The target was a bacterial GIY-YIG domain-containing protein.

Target sequence: MGYVYILKDENHQFYIGSTINVENRFKAHLNKQTQTTSRMRDIKLVLKQEYPNIQIARLIERRLKKMKRKDYIEKIIEDGYIKMAY

Starting nanobody, numbered sequentially along the chain: EVQLVESGGGVVQPGGSLRLSCAASGFTLGDADAYWYRQAAGIERELIASIEFTGDTSYVDSVKGRFTISRDNSENTMYLQMNSLRAEDTGLYYCAADLNYPIDLSKEYWGQGTLVTVSS

Predicted starting complex, target first:
Amino acid sequence: MGYVYILKDENHQFYIGSTINVENRFKAHLNKQTQTTSRMRDIKLVLKQEYPNIQIARLIERRLKKMKRKDYIEKIIEDGYIKMAY
Amino acid sequence: EVQLVESGGGVVQPGGSLRLSCAASGFTLGDADAYWYRQAAGIERELIASIEFTGDTSYVDSVKGRFTISRDNSENTMYLQMNSLRAEDTGLYYCAADLNYPIDLSKEYWGQGTLVTVSS
């Protein structure tokens, strides 16, 4: 099992990641945001999507980040899922 | 300037071991997700191991139990311990790390690669 997830912060900017454990990963992001050097504040988990394994999740993550398109990420969040084939 | 530099590649007999290093500069490796990829001749570069900023690790099935990814944050360096090497492990090994925020500035950083040859 692997997951792609998307965070949104107070500046309406996005972070995309992949992980085997979203709950543990989100807790780690919350801990980092309390550090004075953190760039992300008031983060919310706005999407979580399961894939058959972490390698596929990583592939999807990379494809989304290569697009560098905030409007595409907003569309995904509105739809509630990533439609990208693998 | 962000830079990743691999080292530790070489020629080794089947069943042997090598330890690859990836020294990072220009960013804190412990705040990033980092990866090892390999590329054999005529094949697309493949992900083989990952270490998340949390310390969680993952591997492809072909290297599980033989390879171990690790990170030393005090040295800003990631490692790949490769044991029980096989001929099919021959290839160019790359380390990679991601800048993930904000999405419109996201970028992958790659090293130049270090060659591993497993032959008798």

Nothing was measured, and every structure and outcome here was computed by a structure prediction model.

## Trial 1: Positions 31 and 108

The binder mutations Asp31Gln and Glu108Tyr together left the calculation indifferent, so the starting design remained the running best. In CDR3, Glu108 had lain against the target's Arg62 and formed a salt bridge with it, and tyrosine kept only the packing. In CDR1, Asp31 had lacked a steady partner, and glutamine merely grazed the target's Thr34 and Gln35.

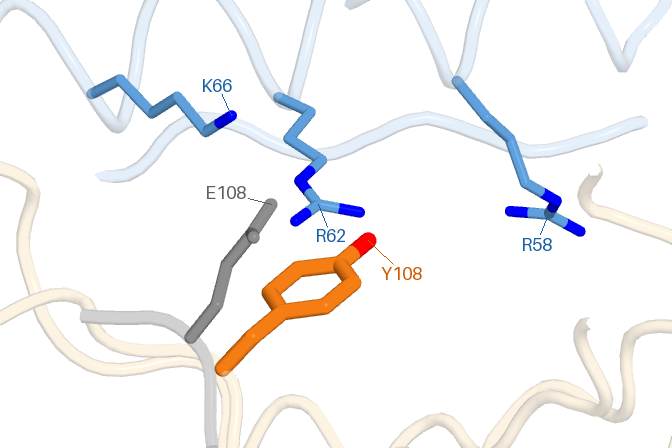
Glu108Tyr, with the old side chain in gray, the new in orange, and the target's Arg58, Arg62 and Lys66 in blue. Dashes in these pictures mark polar contacts in a single prediction; only those that persist from model to model count as bonds in the text.

## Trial 2: Position 100

Asn100His, in CDR3, was neither favored nor disfavored, and was dropped. Asparagine had hydrogen-bonded to the target's Tyr15 and Lys65. Histidine still leaned on Tyr15 and bonded to Lys65, Glu61 and the Ile16 backbone, apparently an even exchange.

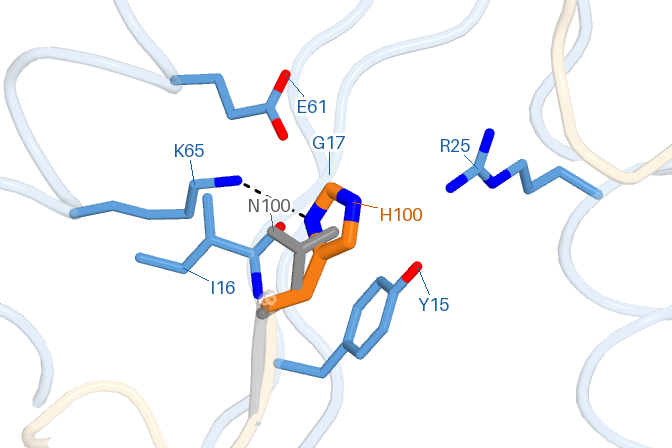
Asn100His among the target's Tyr15, Ile16, Glu61 and Lys65.

## Trial 3: Position 33

The calculation strongly disfavored Asp33Tyr. This CDR1 aspartate had formed a salt bridge with the target's Arg25, despite sitting near the like charge of Glu61. With tyrosine, the binder could not be placed reliably, so lost charge and added bulk were only plausible explanations.

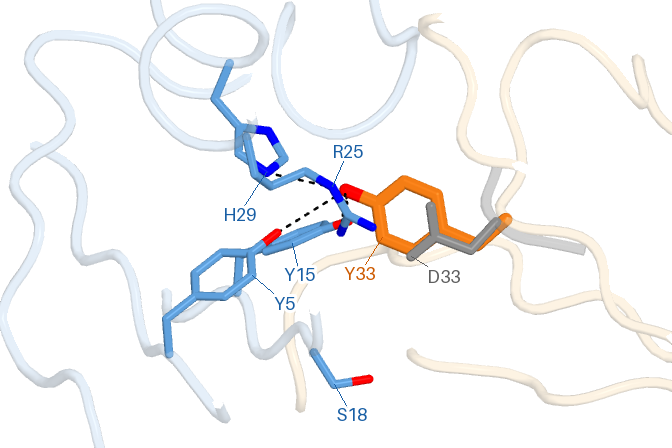
Asp33Tyr near the target's Tyr15, Arg25 and His29.

## Trial 4: Position 53

Phe53Asp, in CDR2, was disfavored. The ring had rested against the target's Arg25, Ala28, His29 and Lys32, a largely helical patch. Aspartate kept only Lys32 and found a salt bridge with Arg39, while the binder's Asp33 lost its own bridge. The patch seemed to prefer a broad nonpolar surface to a small charge.

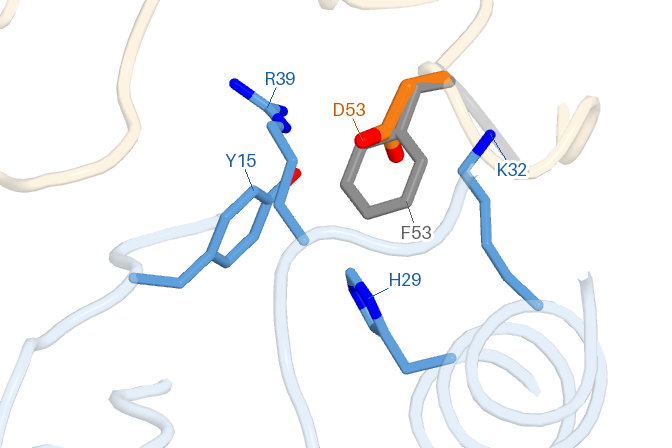
Phe53Asp, with the old binder laid onto the new pose, near the target's His29, Lys32 and Arg39.

## Trial 5: Position 108

The calculation disfavored Glu108Gln. Glutamine hydrogen-bonded to the target's Arg62 but gave up both the salt bridge and the packing. Since tyrosine had kept the packing and been tolerated in the first trial, close contact with Arg62 may have mattered more than charge alone.

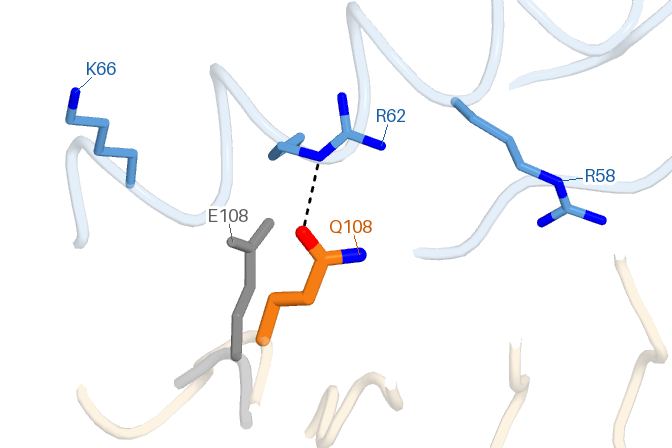
Glu108Gln beside the target's Arg58, Arg62 and Lys66.

## Trial 6: Position 101

Tyr101Trp, in CDR3, made no appreciable difference and was not kept. Tyrosine had hydrogen-bonded to the target's Asp9 and touched Gln13 and Met40. The larger ring lost Asp9 but added Tyr15, Thr36 and Arg39, perhaps offsetting the missing bond with wider packing.

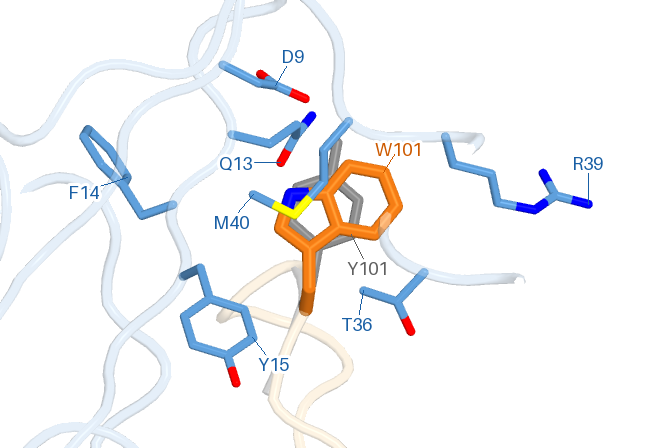
Tyr101Trp among the target's Asp9, Gln13, Tyr15, Arg39 and Met40.

## Trial 7: Positions 54 and 98

Thr54Trp with Asp98Glu was heavily disfavored. In CDR2, threonine had touched the target's Arg25, and tryptophan spread to Ala28 and His29 as well. In CDR3, the longer acid exchanged salt bridges with the target's Arg58 and Lys65 for one with Arg62. The whole binder shifted, and its Asp33 parted from the target's Arg25. Either enlargement could have been responsible.

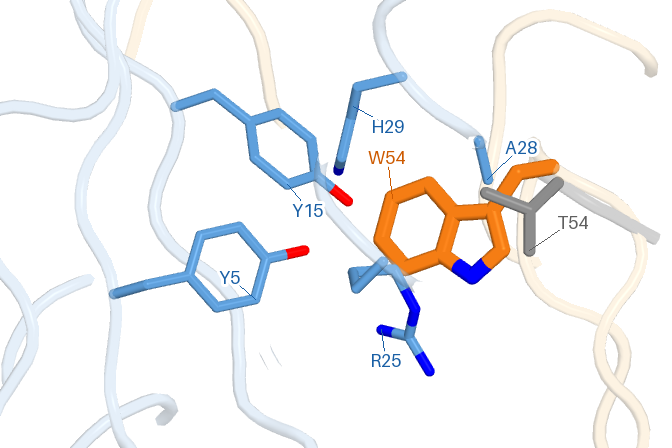
Thr54Trp, with the old binder laid onto the new pose, near the target's Arg25, Ala28 and His29.

## Trial 8: Position 103

Ile103Leu was favored by the calculation and gave a new running best. This CDR3 residue kept its backbone-to-backbone hydrogen bond with Phe14, in a target strand, and its packing against Ile16 and Lys65, but now touched Lys68 instead of Lys70. Leucine, branching farther from the backbone, may have fitted better, even though the binder's Ser106 lost its hold on the target's Lys65.

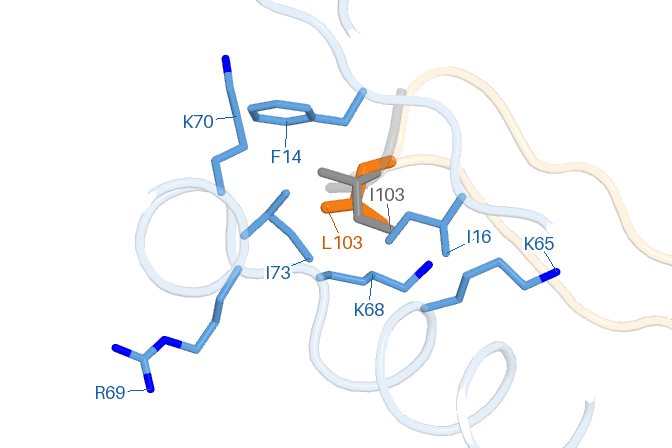
Ile103Leu among the target's Phe14, Ile16, Lys65, Lys68 and Lys70.

## Trial 9: Positions 98 and 106

Added to that design, Asp98Tyr and Ser106Trp were disfavored. Tyr98 only skimmed the target, forfeiting the salt bridges to Arg58 and Lys65. Trp106, also in CDR3, kept a backbone hydrogen bond to the target's Lys68 and added packing against Lys65 and Lys66. The lost bridges were a likely cost, but neither mutation was tried alone.

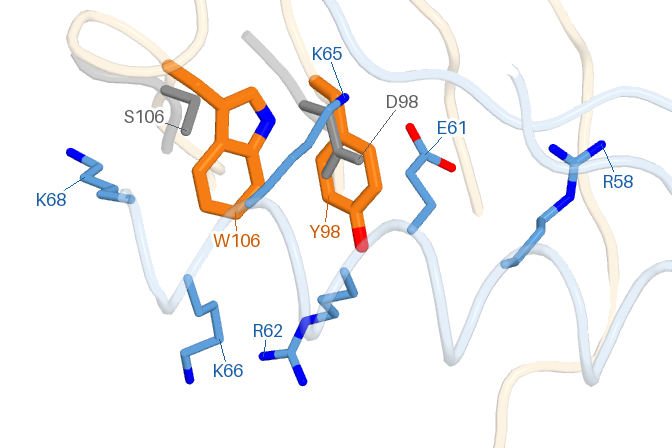
Asp98Tyr and Ser106Trp near the target's Arg58, Lys65, Lys66 and Lys68.

## Trial 10: Positions 56 and 99

The calculation favored Asp56Tyr with Leu99Glu, and both joined Leu103 in the running best. In CDR2, Asp56 had hydrogen-bonded to the target's Asn24, whereas tyrosine lay across Ile20, Asn21 and Asn24. Position 99, in CDR3, made no lasting contact before or after. The ring's broader coverage was the more visible explanation, though the credit could not be divided.

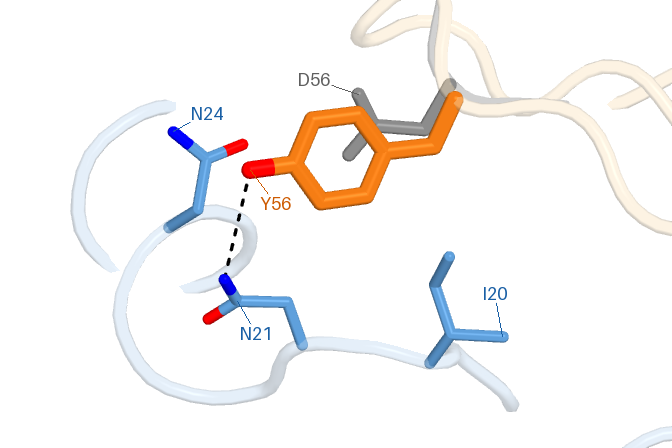
Asp56Tyr beside the target's Ile20, Asn21 and Asn24.

## Trial 11: Position 31

Asp31Pro came out level with the running best and was set aside. By now the backbone at this position hydrogen-bonded to the target's Lys32, and proline preserved that bond, suggesting that the side chain mattered little.

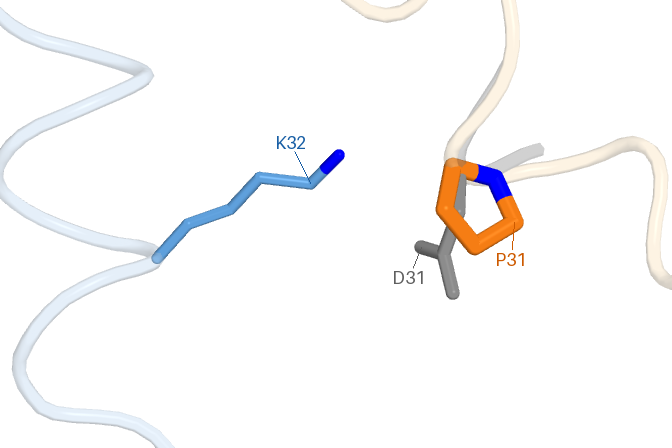
Asp31Pro beside the target's Lys32.

## Trial 12: Position 57

The calculation was indifferent to Thr57Val, in CDR2, so threonine stayed. Both similarly shaped residues only brushed the target's Ile20, which probably left little to gain from replacing a hydroxyl with a methyl.

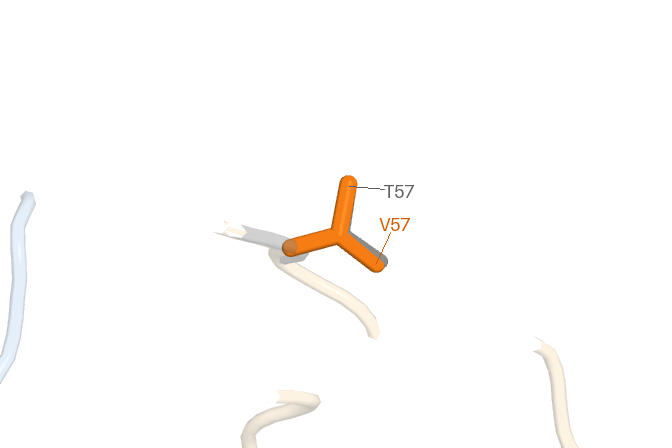
Thr57Val, with no target residue close enough to be drawn.

## Trial 13: Position 106

Ser106Glu was disfavored. Serine had hydrogen-bonded to the target's Lys68 through both backbone and side chain. Glutamate kept the backbone bond, formed a salt bridge with Lys68 and lay against both it and Lys65. These seemingly attractive contacts did not explain the result.

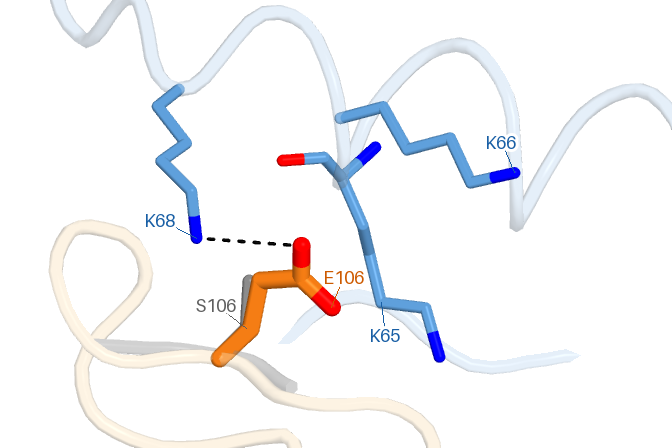
Ser106Glu near the target's Lys65, Lys66 and Lys68.

## Trial 14: Position 101

Tyr101Leu was favored and entered the running best. Tyrosine had reached the target's Asp9, Gln13, Tyr15, Arg39 and Met40, while leucine touched just Gln35 and Arg39. Its binder neighbors changed partners too: Asn100 traded bonds to the target's Ile16 and Lys65 for one to Arg25, Pro102 met the target's Met40, and Leu103 settled against Phe14. Given that tryptophan had brought no gain, a smaller side chain may have let the loop seat better.

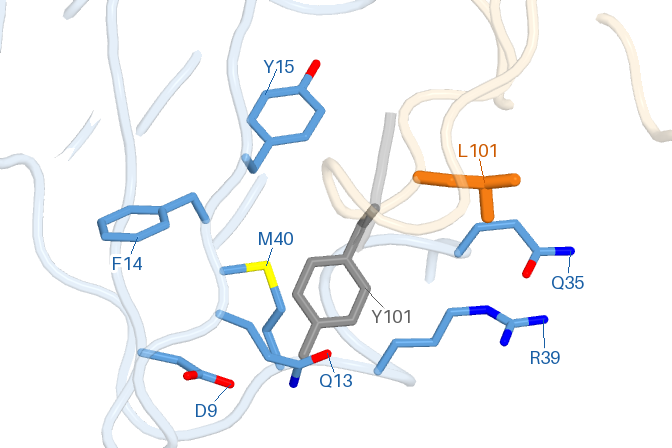
Tyr101Leu among the target's Asp9, Tyr15, Gln35, Arg39 and Met40.

## Trial 15: Position 105

Leu105Asn, in CDR3, was neutral in the calculation and was not carried forward. Leucine had rested on the target's Arg39 and asparagine hardly reached it, so that packing seemed dispensable.

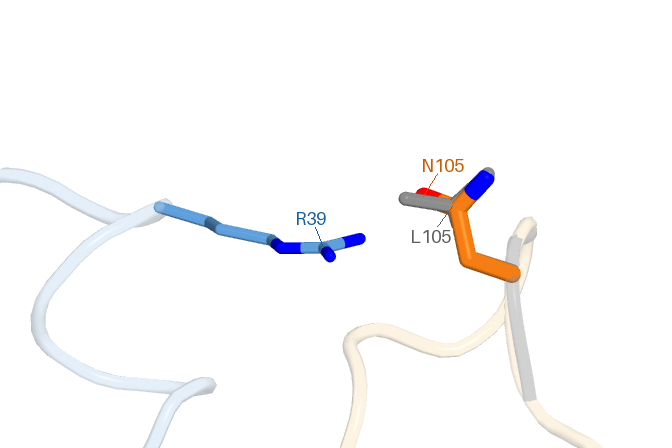
Leu105Asn beside the target's Arg39.

## Trial 16: Positions 52 and 105

Together, Glu52Asp and Leu105Asp were disfavored. In CDR2, Glu52 had hydrogen-bonded to the target's Thr19 and Ile20 backbone while forming a salt bridge with Arg25. The shorter acid kept only the bridge. Asp105 replaced packing against the target's Arg39 with a salt bridge. Lost reach at position 52 was a plausible cause, although the pair did not isolate it.

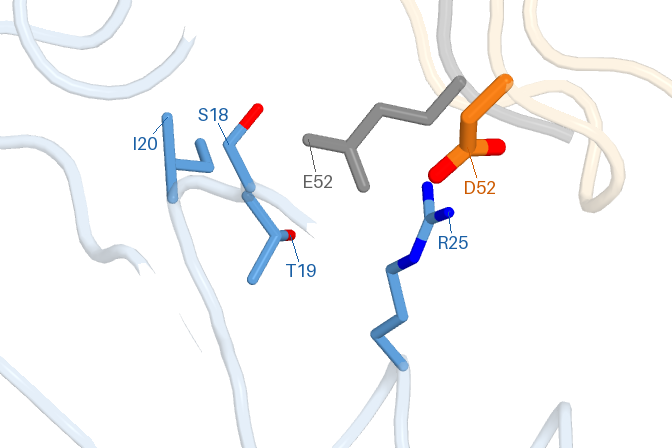
Glu52Asp near the target's Thr19, Ile20 and Arg25.

## Trial 17: Position 52

Glu52Arg was strongly disfavored by the calculation. Arginine hydrogen-bonded to the target's Ser18, but lost the bonds to Thr19 and Ile20 and put a positive charge beside Arg25. As in the previous trial, the binder's Tyr56 slipped off the target's Asn21 and Asn24. Both length and negative charge appeared to matter here.

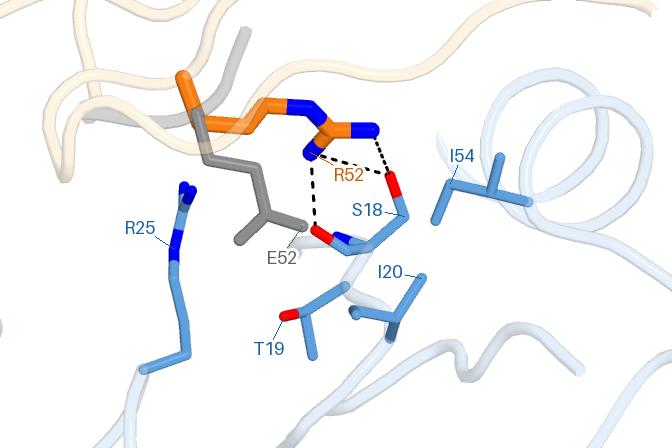
Glu52Arg near the target's Ser18, Thr19, Ile20 and Arg25.

## The final design

The overall best came from trial 14 and carried Asp56Tyr, Leu99Glu, Tyr101Leu and Ile103Leu. The calculation strongly favored it over the start and predicted its interface with confidence.

Final sequence: EVQLVESGGGVVQPGGSLRLSCAASGFTLGDADAYWYRQAAGIERELIASIEFTGYTSYVDSVKGRFTISRDNSENTMYLQMNSLRAEDTGLYYCAADENLPLDLSKEYWGQGTLVTVSS

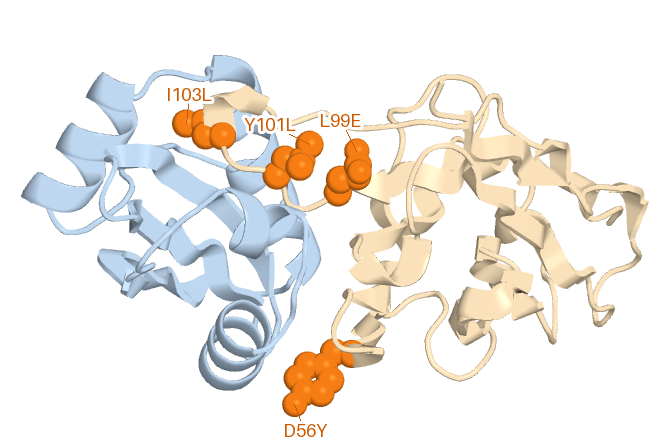
The final complex, with the target in pale blue, the binder in pale orange and the mutated side chains as orange spheres.

What did this target want from a binder? The predictions favored precisely placed acids against its basic surface: the binder's Asp33 and Glu52 at the target's Arg25, Asp98 at Arg58 and Lys65, and, at position 108, a side chain able to lie against Arg62. They also favored aromatic rings in CDR2, with Phe53 on the target's patch from Arg25 to Lys32 and probably Tyr56 over Ile20, Asn21 and Asn24. In CDR3 they preferred leucine at 101, against the target's Gln35 and Arg39, and at 103, against Phe14 and Ile16.

The predictions argued against replacing Asp33 with a ring, reversing the charge at 52, exchanging Phe53 for a small acid or putting glutamine at 108. On the weaker evidence of paired mutations, they also discouraged shortening Glu52 or enlarging Thr54 or Asp98. And a new salt bridge was no guarantee of better predicted binding: acids at binder positions 53 and 106 each made one, and both were disfavored.